Our target is a DUF4440 domain-containing protein from Marispirochaeta. The site combines its N-terminal tail, the helix that follows, a stretch of strand and nearby loops, and our binder is an antibody Fv.

Target sequence: MTDTNGISKKELIAREELLLNKGIRNDREQINRIVEENCIEIDEHGRKAYSSKAGLEKLDGVFYISDTASEMIMLSEDTALLLYEAVKTKNNSRTKANCSSIWKSTNGEWKVIFHQRTNLRE

Starting Fv: VH: EVQLQQSGPELVKPGASVKMSCKASGYTSENYYMHWVKQKPGQGLEWIGFISSHGRFSKYNEKFKGKATLTSDKSSSTAYMELSSLTSKDSAVYYCARVELGRNAKQYWGQGTTLTVSS VL: DVLMTQTPLSLPVSLGDQASISCRSSQSLVNSNGNNLLEWYLQKPGQSPKLLIYKASNRYSGVPDRFSGSGSGTDFTLKISRVEAEDLGVYYCFQRLTTPRTFGGGTKLEIK

Structure prediction before any mutation:
Amino acid sequence: MTDTNGISKKELIAREELLLNKGIRNDREQINRIVEENCIEIDEHGRKAYSSKAGLEKLDGVFYISDTASEMIMLSEDTALLLYEAVKTKNNSRTKANCSSIWKSTNGEWKVIFHQRTNLRE
Amino acid sequence: EVQLQQSGPELVKPGASVKMSCKASGYTSENYYMHWVKQKPGQGLEWIGFISSHGRFSKYNEKFKGKATLTSDKSSSTAYMELSSLTSKDSAVYYCARVELGRNAKQYWGQGTTLTVSS
Amino acid sequence: DVLMTQTPLSLPVSLGDQASISCRSSQSLVNSNGNNLLEWYLQKPGQSPKLLIYKASNRYSGVPDRFSGSGSGTDFTLKISRVEAEDLGVYYCFQRLTTPRTFGGGTKLEIK
């Protein structure tokens, strides 16, 4: 009853953090190992985009995943929902957002297929 | 080190229901599957199903759908199995097995819960 | 359901002998990655089952190297190179490729 193709929350957060790295986001080969073709993104303004049509959106500021309020939920043996808080800093301003992403494994390789960010109000 | 403690033996009458538990102690991973396995006296092993630690994903052996209901309480690190409409065919030892996720995933087994269904 | 057939049902051996246990599945156990999703378990007298081998040939943590698994597709073998008294019990093969997961009928390893 082993699950060596499964992923831990720590491993999945590490993959999510790669998406917050500007160097990796600008490298198509690296991003293709992490982002599934036609990944759906919904930004903090409710705008929907497909990664294959628009590419990845440019990061507007520096983003970190908070050490608090993270949770991974397995939706199936090959699909996981990741919930976390992100902190964006830009021009000495900090904003917090709750984020959700859906990751899917194909042949043991986990790629994001959905991401949504919702800003937290004070 | 994780240890799984299953609830004590049950002696019940036909037609009743029973809910048995499997509690993890020690350090616990947040994400795992809890499997349940049946073993009739002197017989082999039969897979019942599993439930994820957050309780939102499960799979059942079709033979046990309607008989067994798996639930999970992540906050208490306890998984449950309820068996309904009991008959003598349900008399067995029931094991839980915790299967962690990730590259070096560990597997842990409970000591078993003996269920006896007698008239 | 995938039928798992083990032979022999009972295997009497002397200490230090090699033991060999066969498991055959009614369907191929190869997944899309090319891995055989076949496991071996040992249930010692009065104990719960314990994992020995996963993916047909990988030893689980802490399992002695006298245990080896081999085979692919539908035919699998567990070998114990030098049987020790602590190896007594019932050995089960198990497939996790499909639902329901299924065990073999078991092979009882006993000392002559």

The tail begins at M1, the helix carries K9 and E11, and the strand runs through M72 to S76, followed by E77. Binder residues are labelled HC or LC, for heavy or light chain, and numbered sequentially along each; unlabelled residues are the target's. All structures and binding effects here are model predictions, so experiments might tell a different story.

## Candidate 1

We begin with HC R103->S, in CDR-H3, and computed binding goes up. The arginine hydrogen-bonds to E11 through its backbone alone. Serine keeps that bond and adds another, probably because its short hydroxyl side chain sits well beside the carboxylate. LC R96 stops packing against M1, but this candidate becomes the current lead.

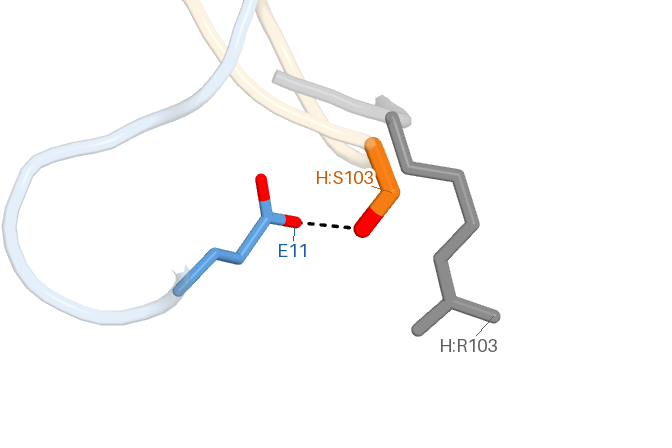
HC R103->S beside E11, with the old side chain gray, the new one orange and the target blue. These views use one predicted model apiece and draw its polar contacts as dashes; some don't hold up in repeat predictions, and the text doesn't count them.

## Candidate 2

With LC N35->M, in CDR-L1, computed binding holds about level. The asparagine has no stable contact, and methionine only grazes N5, apparently burying too little to matter. LC R96 regains M1, and the current lead stays.

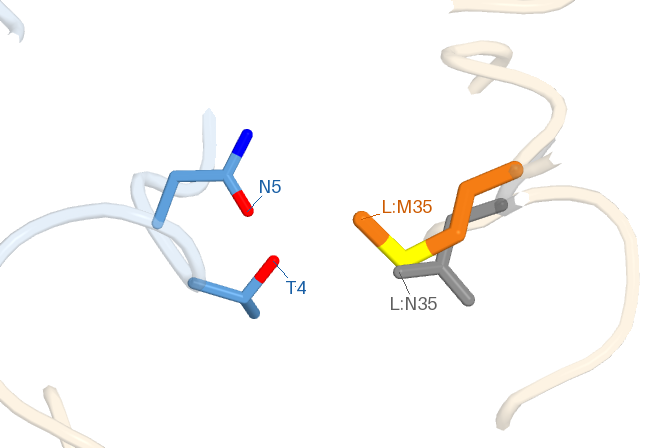
LC N35->M near target T4 and N5.

## Candidate 3

HC E30->K, in CDR-H1, sends computed binding sharply down. Glutamate forms a salt bridge with K9, whereas lysine finds no lasting partner. We have probably traded attraction for repulsion between like charges.

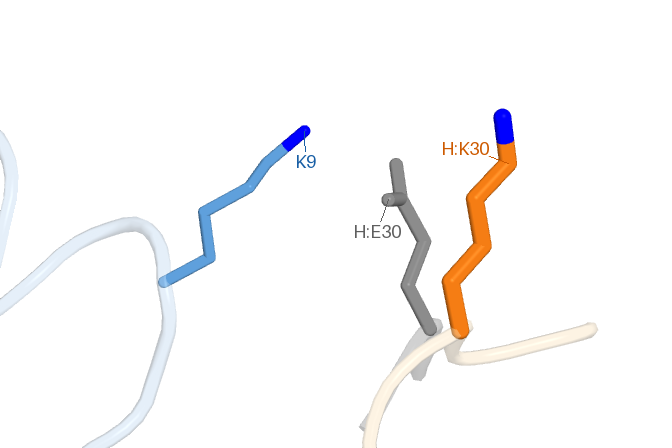
HC E30->K with target K9.

## Candidate 4

Next is LC F94->L, in CDR-L3, and computed binding hardly moves. Both side chains rest against M1, and LC R96 again picks up that methionine. A hydrophobic surface seems sufficient here, with or without a ring. We keep phenylalanine.

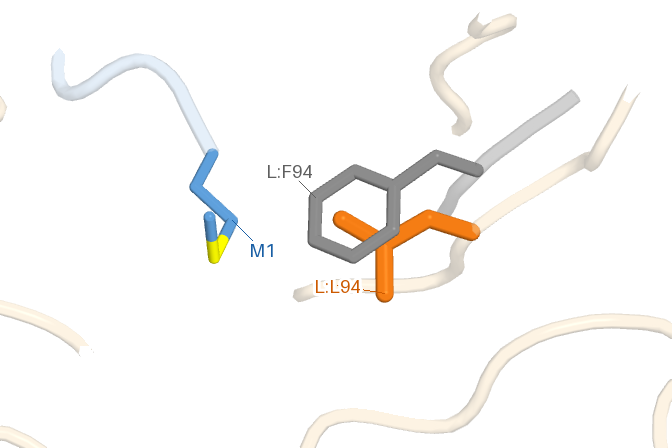
LC F94->L with target M1.

## Candidate 5

After HC G102->A, in CDR-H3, computed binding goes down steeply. Both residues only brush G6, I7, S8 and E11, while elsewhere LC R96 loses a salt bridge to D3. The local contacts don't explain the drop; perhaps the loop needs a backbone shape that glycine adopts more easily.

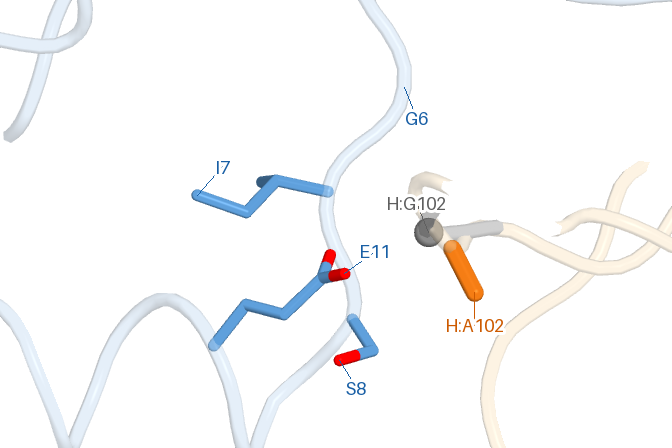
HC G102->A near target G6, I7, S8 and E11.

## Candidate 6

HC K106->M, in the same loop, takes computed binding far down. The lysine has no consistent target contact, yet with methionine the complex cannot be placed reliably. Contacts offer no explanation, though the lysine may help organize CDR-H3.

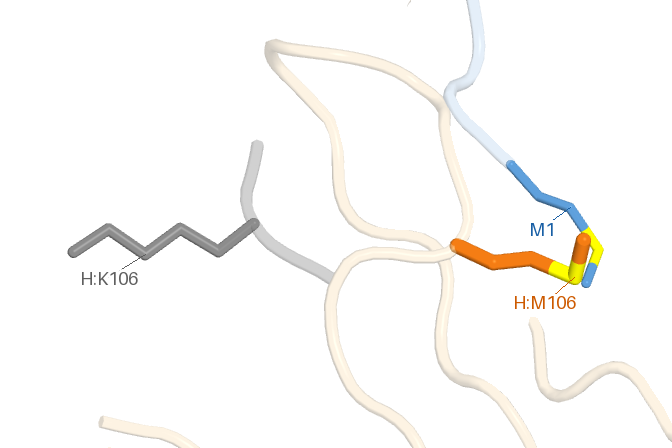
HC K106->M near target M1, with the variant laid onto the earlier design's pose.

## Candidate 7

Now HC G102->K: computed binding goes down heavily. Glycine lies lightly against the start of the helix, and lysine leaves no trustworthy pose to inspect. Since both a small and a long side chain fare badly, this position likely needs glycine's compactness or flexibility.

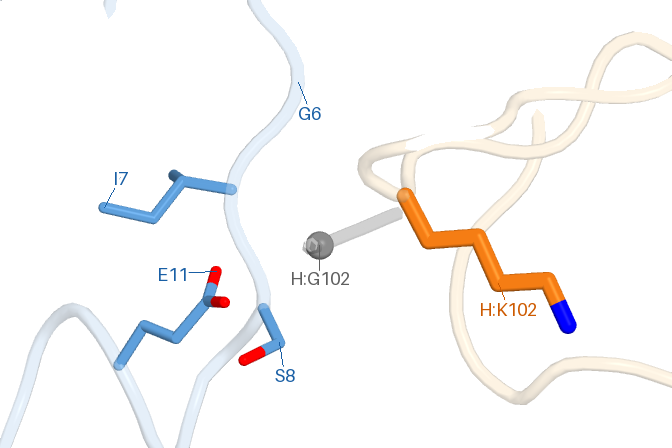
HC G102->K with target G6, I7, S8 and E11.

## Candidate 8

HC F50->M, in CDR-H2, leaves computed binding about the same. Methionine lies against E77 as the ring does, suggesting that either nonpolar side chain can fill this space. The edit is not carried forward.

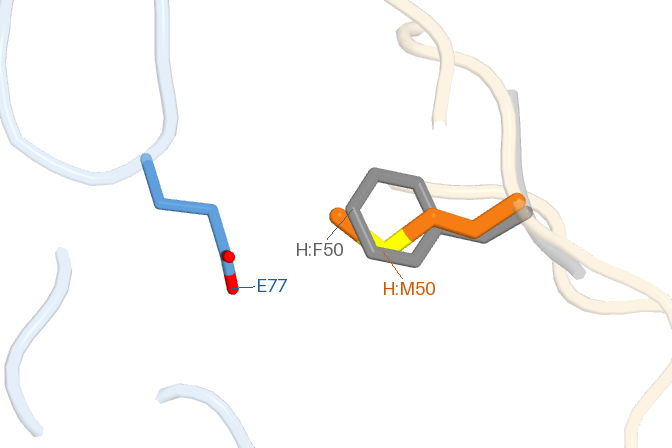
HC F50->M beside target E77.

## Candidate 9

For HC H35->F, in CDR-H1, computed binding is essentially unchanged. Histidine packs against M1, and phenylalanine loses that contact. HC W109 also lets go of M1, HC V99 of T2 and HC L101 of D3. Why these losses cost so little is unclear. Histidine stays.

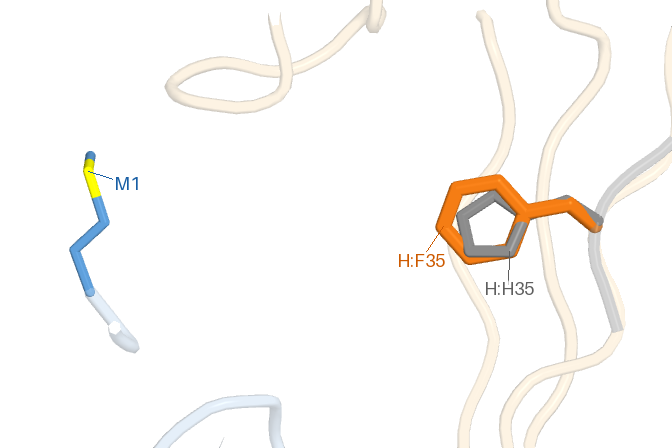
HC H35->F near target M1.

## Candidate 10

With LC R101->N, in CDR-L3, computed binding stays roughly flat. Arginine's salt bridge to E77 disappears, and asparagine makes no stable contact. However, LC R96 now pairs with E77, which may compensate. The current lead stands.

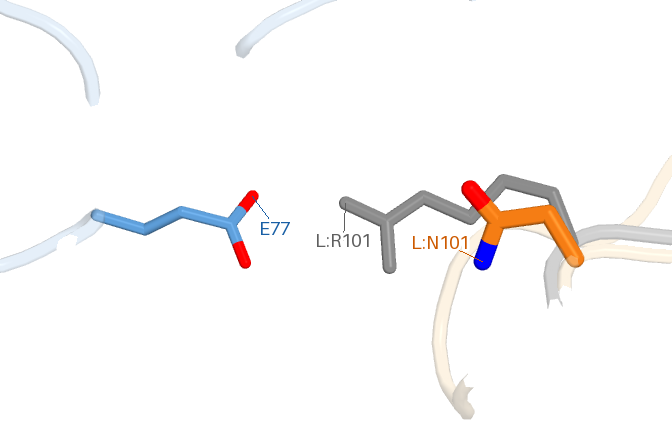
LC R101->N with target E77.

## Candidate 11

At the same position, LC R101->I brings computed binding down. Isoleucine also gives up E77, and this time no replacement bridge to it appears. The pose shifts: HC K74 pairs with E71, while HC H35 and HC V99 leave M1 and HC F50 leaves E77. Losing the arginine seems tolerable when a neighbor covers for it and the pose holds.

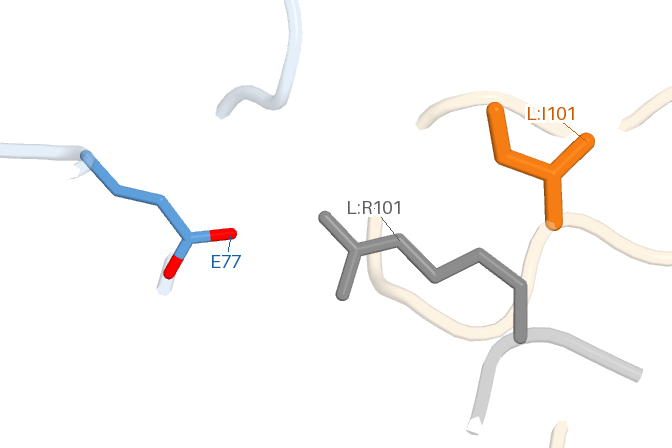
LC R101->I with target E77.

## Candidate 12

Turning to CDR-H2, HC F57->L moves computed binding up. Phenylalanine covers L75, S76 and E77; leucine covers M74, L75 and S76. HC H54 also gains packing against M74, and LC R96 against M1. The smaller, branched side chain may settle better onto the hydrophobic part of the strand. This edit joins HC S103 in the current lead.

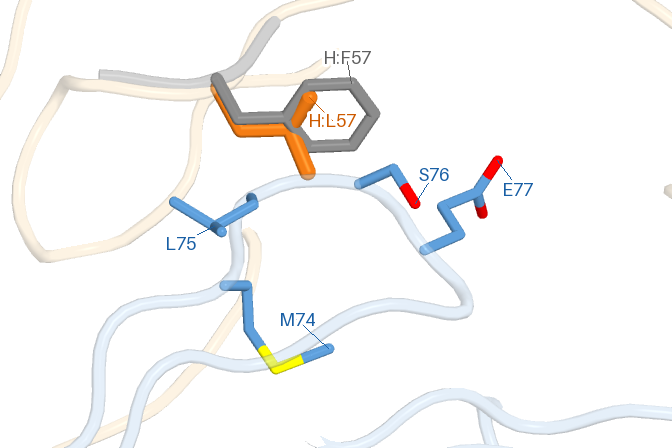
HC F57->L along target M74, L75, S76 and E77.

## Candidate 13

Nearby comes HC H54->N, and computed binding goes down. Histidine packs against I73 and M74 and hydrogen-bonds to the M74 backbone, while asparagine merely skims M72 and I73. It apparently lacks the ring's reach and surface, and a new bond from HC Q107 to the M1 backbone does not make up the difference.

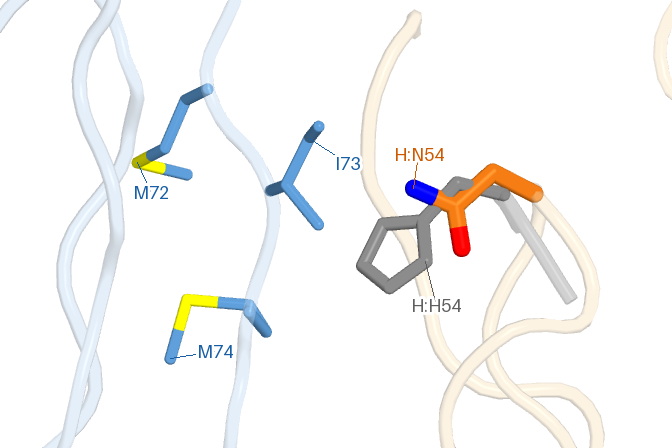
HC H54->N beside target M72, I73 and M74.

## Candidate 14

With LC R96->N, in CDR-L3, computed binding goes up. Arginine packs against M1 and T2, bonds to the T2 backbone and forms a salt bridge with D3. Asparagine keeps only the backbone hydrogen bond. Elsewhere, HC Q107 gains a bond to the M1 backbone, while HC Y33 loses packing with D3, HC L57 with L75 and LC Y54 with T4.

The contacts alone don't explain the gain, though a smaller residue may let the tail seat more comfortably. This becomes the current lead.

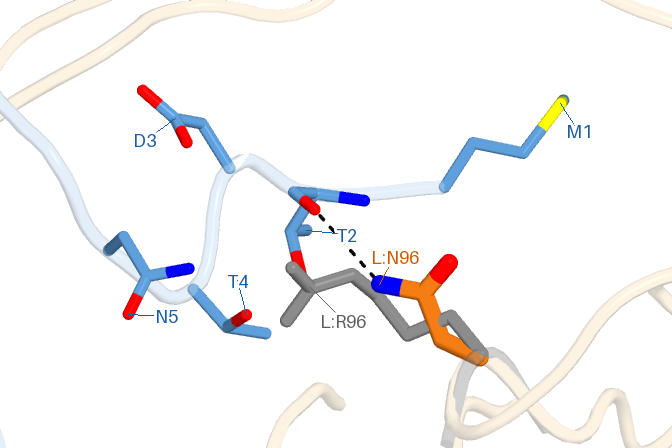
LC R96->N with target M1 through N5.

## Candidate 15

LC N58->D, in CDR-L2, makes little difference to computed binding. Neither residue engages the target, so the added charge is probably too distant to matter. We keep asparagine.

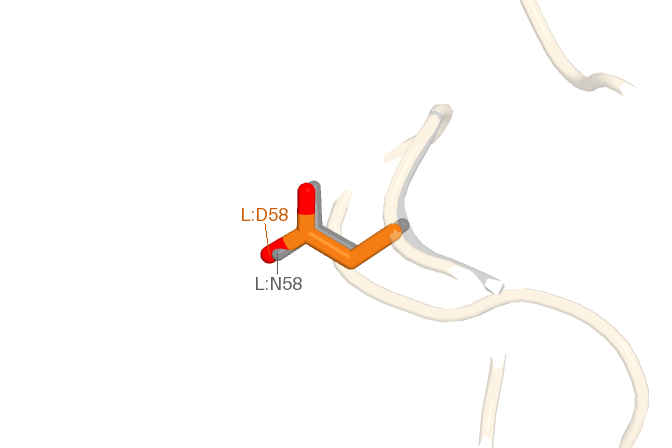
LC N58->D, with no target residue close enough to draw.

## Candidate 16

After LC N33->D, in CDR-L1, computed binding remains about where it is. Asparagine touches N107 and hydrogen-bonds to the G108 backbone. Aspartate loses that bond but packs against both residues, so its similar shape may be enough. The current lead is unchanged.

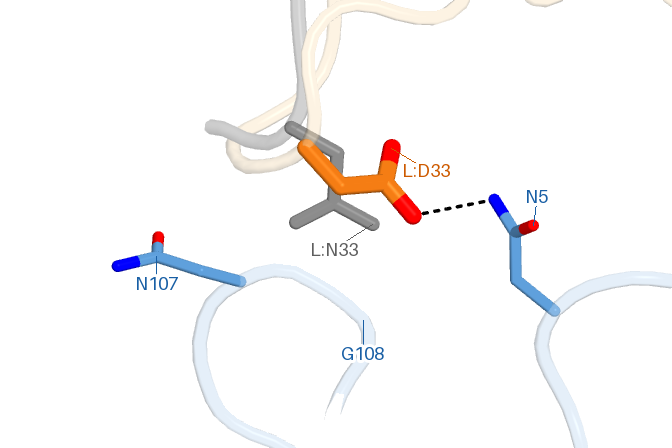
LC N33->D near target N5, N107 and G108.

## Candidate 17

LC N33->F drives computed binding a long way down. The pose shifts, and the ring meets I7, E11, L12, R15 and W110 instead of N107 and G108. HC Y33 gains S76 and E77, but HC E30 loses its bridge to K9 and HC N31 its hold on M72. The bulky ring seems to be accommodated at the expense of those anchors.

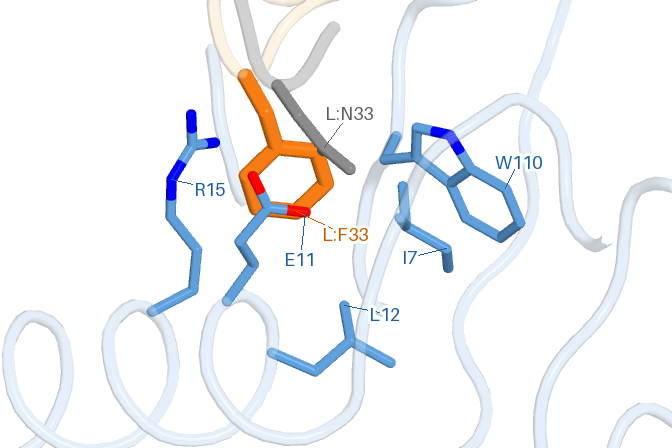
LC N33->F with target I7, E11, L12, R15 and W110, the old binder laid onto the new pose.

## What the predictions favor

The best design combines HC R103->S, HC F57->L and LC R96->N. Its computed binding is far above the start's, and its interface is confidently predicted.

Final Fv: VH: EVQLQQSGPELVKPGASVKMSCKASGYTSENYYMHWVKQKPGQGLEWIGFISSHGRLSKYNEKFKGKATLTSDKSSSTAYMELSSLTSKDSAVYYCARVELGSNAKQYWGQGTTLTVSS VL: DVLMTQTPLSLPVSLGDQASISCRSSQSLVNSNGNNLLEWYLQKPGQSPKLLIYKASNRYSGVPDRFSGSGSGTDFTLKISRVEAEDLGVYYCFQNLTTPRTFGGGTKLEIK

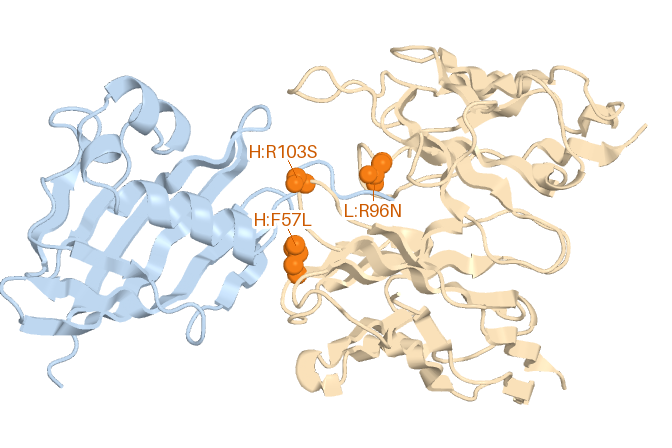
The final complex, with the target pale blue, the binder pale orange and side chains that differ from the start as orange spheres.

So what does this target want? The predictions favor a pocket for its tail, with HC V99, HC W109 and a hydrophobic residue at LC 94 around M1, and backbone hydrogen bonds from LC E39, LC Y41, HC Q107 and a compact LC N96. Along the strand, they favor HC N31 against M72, histidine at HC 54 and leucine over phenylalanine at HC 57. They also favor complementary partners for the charged residues: acidic HC E30 for K9, the HC S103 hydroxyl for E11, and basic residues such as HC K59 and LC R101 for E77.

They argue against reversing the charge at HC 30, adding a side chain at HC 102, putting methionine at HC 106 or isoleucine at LC 101, and replacing the small polar residue at LC 33 with a bulky ring.